# Designing a minibinder for a GntR-family bacterial regulatory protein

The target is a bacterial regulatory protein of the GntR family.

Target sequence: MIEIDLKSRKSIYEQVVAGIKEQILTGLIAAEAKLPSVRELSKELTVNPNTIQKAFHKLEEQGYIYSVTGVGSFAHAPQDIRPDHRLLLEAQSRLRDDLRELRLLIPDDAVFNDVVAQALEEMGVSELSPREDRRGNND

Starting binder sequence: PSAEERREEALAEEAAGILERVYAAQERFQALPDKDSAEGKALEAQMEELEDAFSEIMKQSKGRRNPGPGGMLYRIERRLAERLQ

Predicted starting complex, target first:
């Protein structure tokens, strides 16, 4: 189940959302399985029910879960999840801002690239490939 | 209607029947004076089994991701409303 870190910079809300996403994407919560209710999860995690309710609403907006009136919330299969385009663009924007700040702290190209590559490696992502030169791309 | 549409409607009918039983079990459970009684535990187990059956039906649906009128949840809601009239 989700582990809440009170010393984290992430809010409890953010941790609940991220934790449930991870469990759905990794299959710890099986496809089409019922999630614990807002009340049950609030009790289990010792978290305000309103925070859990907001997290469930967010997960439903993002397409990770769906609600069945009077029964509860169910997980979508990972292959059925379609990231909200707006949320993807927002996440990309935050990433660009963080990279911009990191660039100010690390002006050397090689050192900067090594730091970014290490972060990607820790996530299990392969090394970045150079982007195609846009001057040769004809729209 | 196409063969696929008929299959999805049959799944929706089965799912709506399951949900009707879940609602009935929930109503009985909420009326119990002692929810930790043997009857209360039996109703919780029944609801869990019904929810698992619902999950299995949703796994078989090809329209489960579609939120609109052709989607499984919409078909189920319509069927359930007819049952609960």
């Amino acid at each position: 189940m989700i582990e809440i870190d009170l010393k984290s910079r992430k809010s409890i809300y953010e941790q609940v959302v991220a934790g449930i996403k991870e469990q759905i994407l990794t299959g710890l919560i099986a496809a089409e399985a019922k999630l614990p209710s807002v009340r049950e999860l609030s009790k289990e995690l010792t978290v305000n029910p309103n925070t859990i309710q907001k997290a469930f609403h967010k997960l439903e907006e993002q397409g990770y879960i769906y609600s069945v009136t009077g029964v509860g919330s169910f997980a979508h299969a990972p292959q059925d999840i379609r990231p909200d385009h707006r949320l993807l663009l927002e996440a990309q924007s935050r990433l660009r801002d963080d990279l911009r700040e990191l660039r100010l702290l690390i002006p050397d190209d090689a050192v900067f690239n090594d730091v970014v590559a290490q972060a990607l490696e820790e996530m299990g992502v392969s090394e970045l490939s150079p982007r195609e030169d846009r001057r040769g791309n004809n729209d | 209607p196409s063969a696929e549409e008929r299959r999805e409607e049959a799944l929706a009918e089965e799912a709506a029947g399951i949900l009707e039983r879940v609602y009935a079990a929930q109503e009985r459970f909420q009326a119990l004076p002692d929810k930790d009684s043997a009857e209360g535990k039996a109703l919780e187990a029944q609801m869990e089994e019904l929810e698992d059956a619902f999950s299995e039906i949703m796994k078989q649906s090809k329209g489960r991701r579609n939120p609109g009128p052709g989607g499984m949840l919409y078909r189920i809601e319509r069927r359930l409303a007819e049952r609960l009239q």

Every structure and binding verdict here is a prediction from a modeled interface, not a measurement.

## 1. L73->F

Is L73->F in the binder beneficial, detrimental or neutral? It is predicted to be detrimental. L73, on helix 3, rests against target Y66, and with phenylalanine there the binder has no reliable placement. The larger ring may not fit where leucine does. The starting design remains the baseline, the best so far, on which the next design is built.

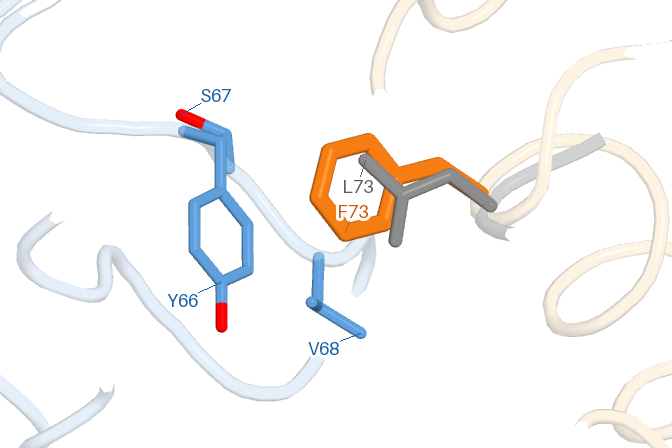
L73->F, with the old side chain in gray, the new one in orange, and target Y66, S67 and V68 in blue. Throughout, dashed lines are the polar contacts of just the one model drawn; the text counts only contacts that most of the models share.

## 2. F54->Y/R65->Y

Could you say whether F54->Y/R65->Y favors binding? No, the prediction is unfavorable, and the baseline stays. F54 on helix 2 lies against target V68 and F74, while the binder's loop residue R65 touches target D80, near the like charge of target R82. The new complex is uncertain. Burying a hydroxyl in a nonpolar patch could be costly, but either substitution may be responsible.

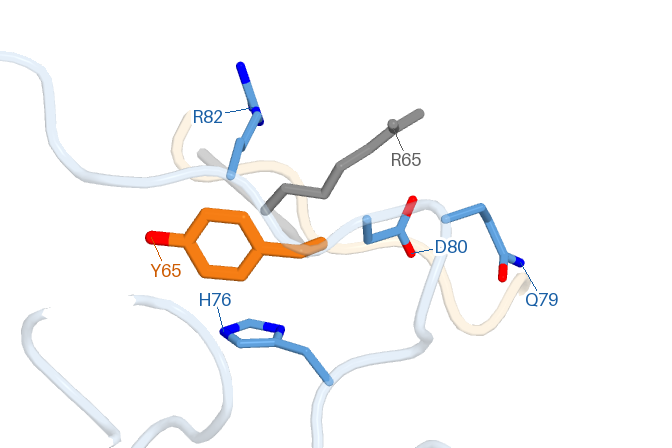
R65->Y with target H76, Q79, D80 and R82.

## 3. S55->E

Can S55->E be regarded as beneficial for engaging the target? No, it is modeled as detrimental, so serine stays. S55 on helix 2 hydrogen-bonds to the backbone of target E32. The variant cannot be placed with confidence, plausibly because glutamate cannot donate that bond and brings a negative charge close to another.

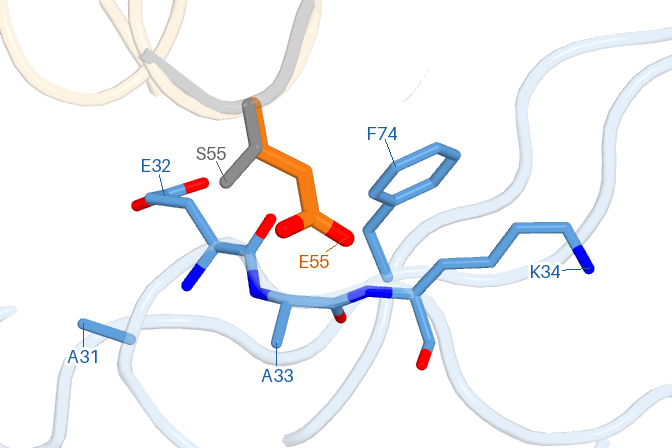
S55->E laid onto the baseline pose, with target E32, K34 and F74.

## 4. Q26->E/K59->R

Which word fits Q26->E/K59->R: beneficial, detrimental or neutral? Beneficial, by prediction, and both substitutions enter the baseline. Position 26 on helix 1 loses its hydrogen bond to the backbone of target G70. On helix 2, R59 keeps lysine's contact with target E32 and adds a hydrogen bond to the backbone of target A31. That gain may outweigh the loss, though neither change is tested alone.

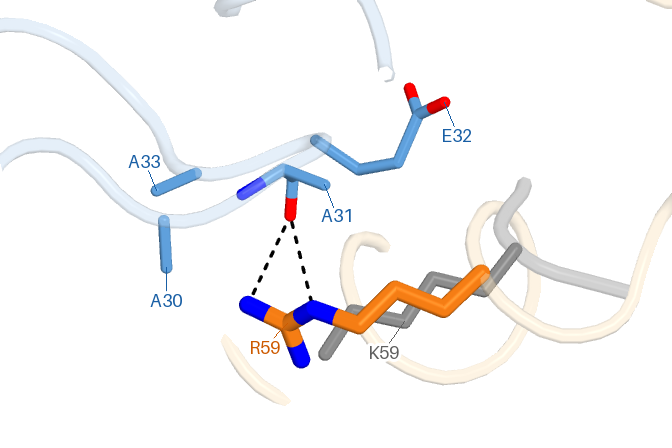
K59->R with target A30, A31, E32 and A33.

## 5. R59->H

Would you call R59->H a favorable change? No, it is predicted to be strongly unfavorable, and arginine is kept. No dependable binding arrangement emerges. Histidine is shorter and mostly uncharged, so it probably cannot reach the backbone of target A31 or complement the acidic E32 beside it.

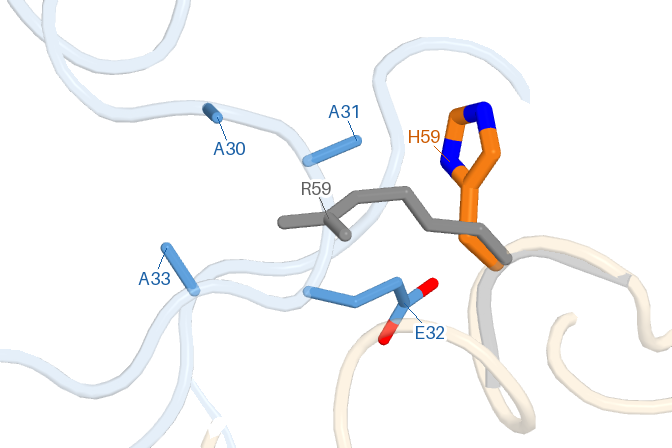
R59->H laid onto the baseline pose, with target A30 through A33.

## 6. E51->W

Does E51->W help the binder engage its target? No, the computed result is far worse, and it is dropped. E51 on helix 2 sits against target K34 and V71. With tryptophan the binder's position becomes uncertain, which suggests that the bulky double ring crowds this site.

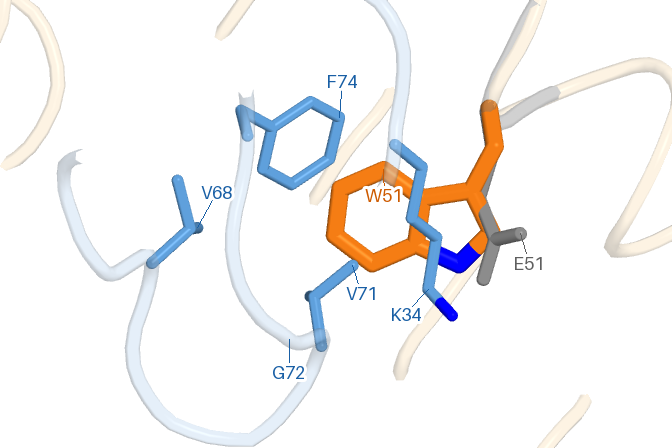
E51->W laid onto the baseline pose, with target K34, V71 and F74.

## 7. E51->A/R65->L

Is E51->A/R65->L helpful, harmful or neutral? It is predicted to be very harmful, and the baseline holds. In that baseline, binder R65 forms a salt bridge with target E32 and leans on target Y66 and H76. Leucine cannot make the bridge, and alanine at 51 offers little to target K34 and V71. Either loss could matter, and there is no trustworthy complex to inspect.

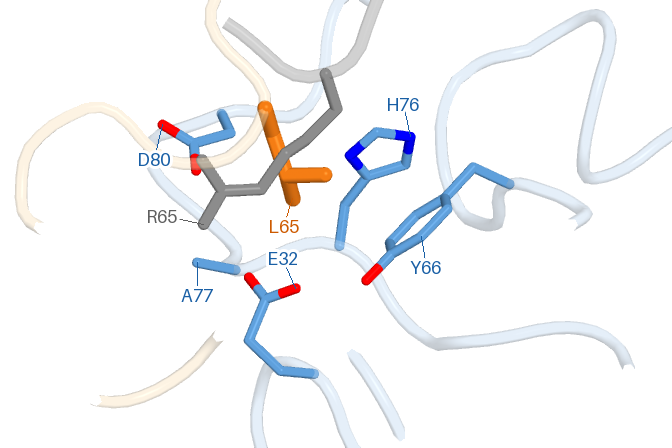
R65->L with target E32, Y66, H76 and D80.

## 8. M58->H

Could you say whether M58->H is favorable for binding? No, it is modeled as far worse, so methionine stays. M58 on helix 2 nestles against target E32 and Y66, whereas the variant finds no convincing fit. A rigid, polar ring may be a poor replacement for a flexible, nonpolar chain.

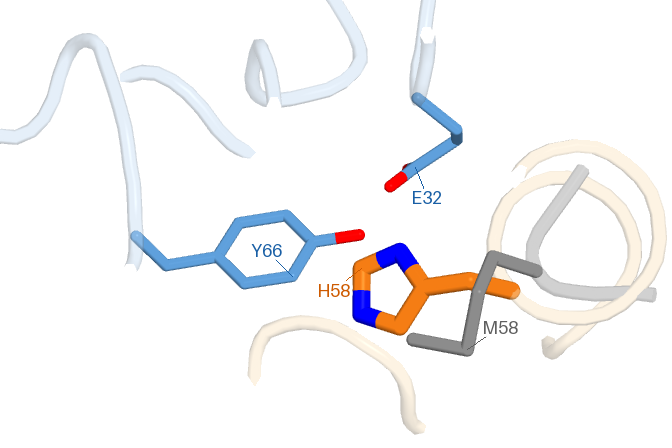
M58->H laid onto the baseline pose, with target E32 and Y66.

## 9. E26->K/E51->I

Can E26->K/E51->I be counted as beneficial? Yes, predicted binding improves, and this becomes the baseline. K26 hydrogen-bonds to the backbone of target G70, as the starting glutamine does and glutamate does not. I51 retains the contacts with target K34 and V71 and also reaches target F74. A hydrogen-bond donor and added nonpolar packing could both contribute.

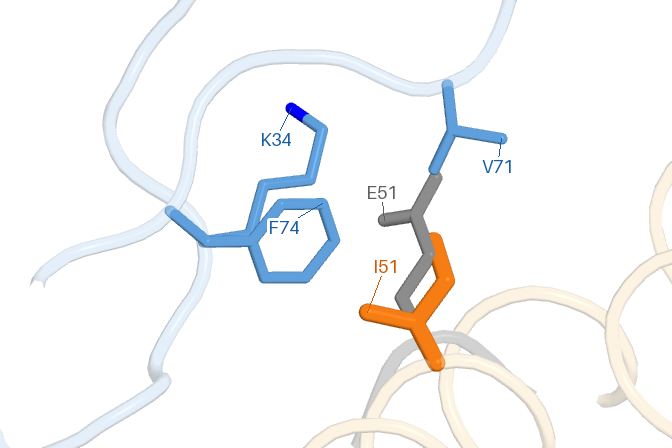
E51->I with target K34, V71 and F74.

## 10. R79->A

How would you class R79->A: beneficial, detrimental or neutral? It is predicted to be beneficial and is carried forward. Neither arginine nor alanine at this helix 3 position makes a lasting contact with the target, so the contacts do not explain the gain.

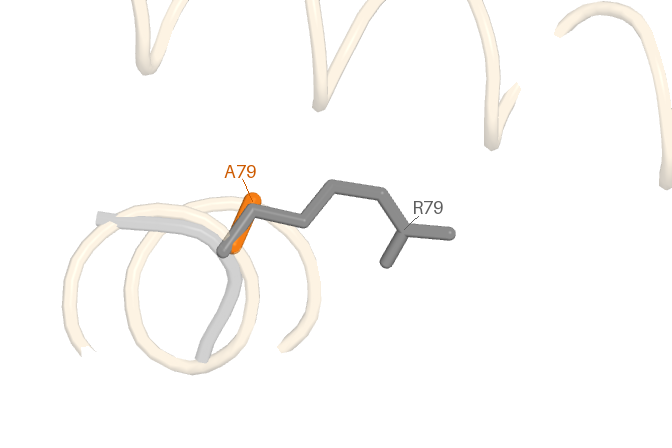
R79->A, with the old binder laid onto the new pose and no target residue close enough to draw.

## 11. M58->I/L73->V

Is M58->I/L73->V a favorable change? No, the prediction is much worse, and neither substitution is kept. Binder M58 and L73 both touch target Y66, and the variant has no reliable placement. Side chains that branch near the backbone may lack the reach or shape to meet that ring, though the two effects cannot be separated.

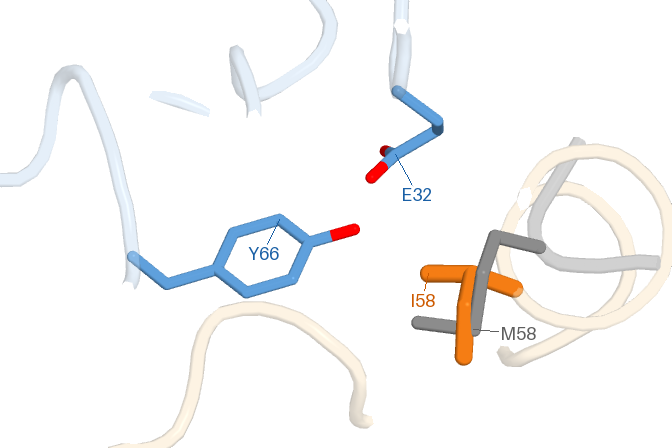
M58->I with target E32 and Y66.

## 12. I51->M

Does I51->M benefit engagement of the target? No, it is computed to be strongly detrimental, and isoleucine stays. Methionine still touches target K34 and V71 but loses target F74. Being nonpolar is apparently not enough here, and isoleucine's branched shape may be what lets it meet the aromatic ring.

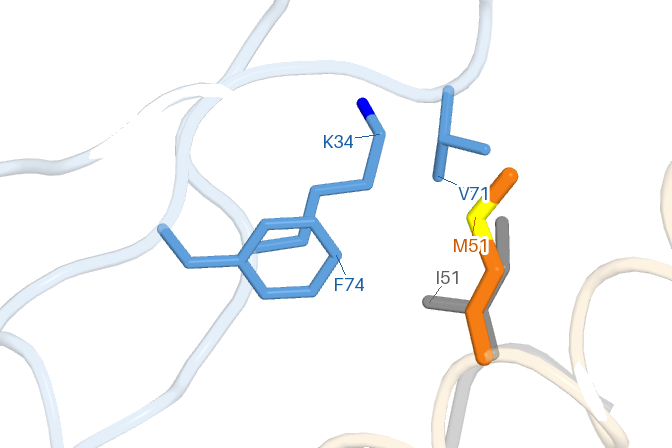
I51->M with target K34, V71 and F74.

## 13. Y74->D

Is the binder substitution Y74->D beneficial, detrimental or neutral? Beneficial, according to the prediction, and it joins the baseline. This helix 3 position has no consistent contact with the target before or after, leaving the reason for the improvement open.

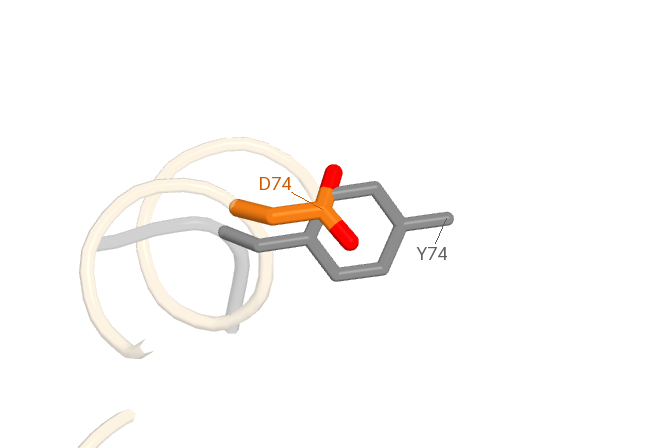
Y74->D, with no target residue near enough to draw.

## 14. S55->N/K62->N

Would you expect S55->N/K62->N to favor binding? No, it is predicted to be far worse and is set aside. Binder S55 bonds to the backbone of target E32, while K62, in a binder loop, has no steady partner on the target. The new complex is uncertain. Together with S55->E, this hints that position 55 needs a small side chain, although the change at 62 may share the blame.

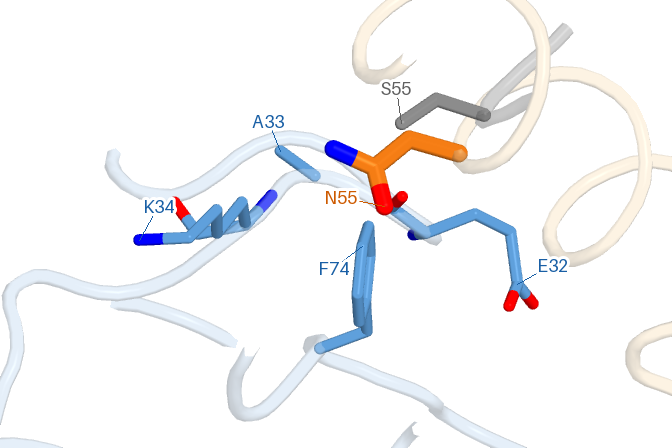
S55->N laid onto the baseline pose, with target E32, A33, K34 and F74.

## 15. E48->D

Can E48->D be regarded as beneficial? No, it is modeled as detrimental, and glutamate stays. Neither residue at this helix 2 position holds a contact with the target, so the interface offers no explanation. Aspartate's weaker preference for helices is one possibility.

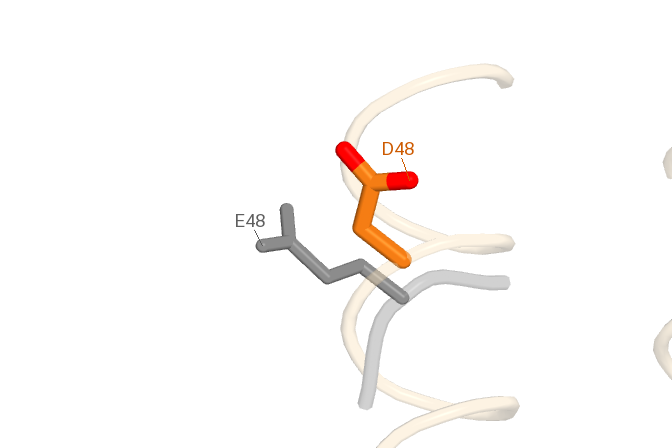
E48->D, with no target residue within drawing range.

## 16. Y23->Q/R65->V

Which describes Y23->Q/R65->V: beneficial, detrimental or neutral? Strongly detrimental, by prediction, so the baseline is unchanged. Y23 on helix 1 hydrogen-bonds to the backbone of target T69 and covers target G70 and V71, whereas glutamine only grazes T69. V65 still meets target Y66 and H76 but gives up the salt bridge to target E32. Either loss, or both, could account for the drop.

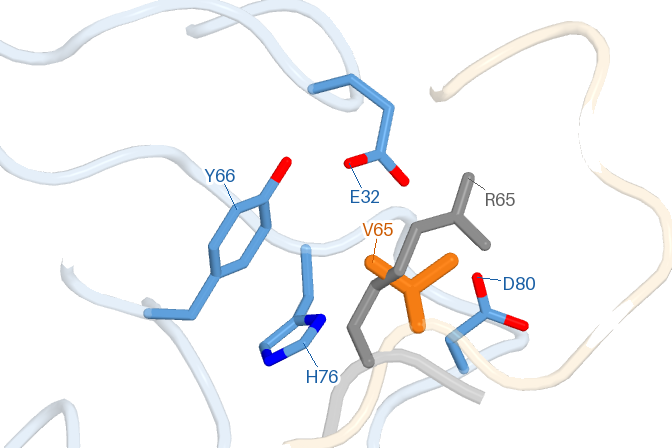
R65->V, with the old binder laid onto the new pose, beside target E32, Y66, H76 and D80.

## What this target wants from a binder

The best of the series is design 13, which carries Q26->K/E51->I/K59->R/Y74->D/R79->A. Its predicted binding is far better than that of the starting design, and its interface is modeled with confidence.

Its sequence: PSAEERREEALAEEAAGILERVYAAKERFQALPDKDSAEGKALEAQMEELIDAFSEIMRQSKGRRNPGPGGMLDRIERALAERLQ

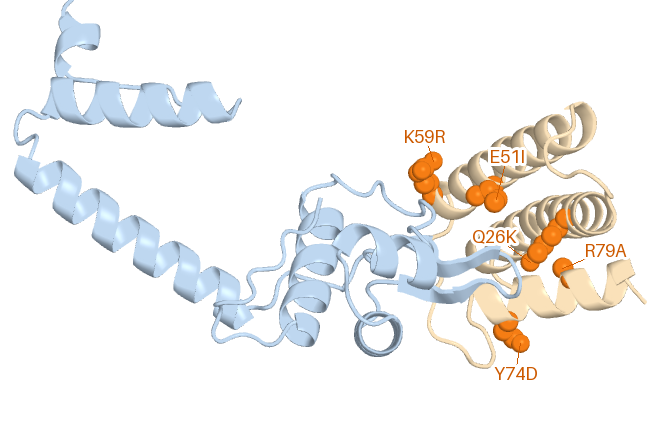
The whole final complex, with the target in pale blue, the binder in pale orange, and side chains that differ from the start as orange spheres.

The predictions favor closely fitted nonpolar side chains against the target's strands. Binder L19 and F54 meet target V68, binder F54 and I51 meet target F74, and binder M58 and L73 meet target Y66. Shape appears to matter as much as hydrophobicity, with isoleucine at 51 faring far better than methionine.

Along the target's loops, the favored design hydrogen-bonds to the backbone: an aromatic Y23 to target T69, a long K26 to target G70, a small S55 to target E32, and R59 to target A31. Binder R65 adds a positive charge that pairs with target E32 while lying against target Y66 and H76.

The predictions argue against tryptophan at binder position 51, phenylalanine at 73, histidine at 58 or 59, and glutamate at 55. Replacing Y23, F54 or R65 also looks risky, though each is changed only alongside another substitution. Away from the interface, the predictions prefer E48, D74 and A79 in the binder, for reasons the contacts do not reveal.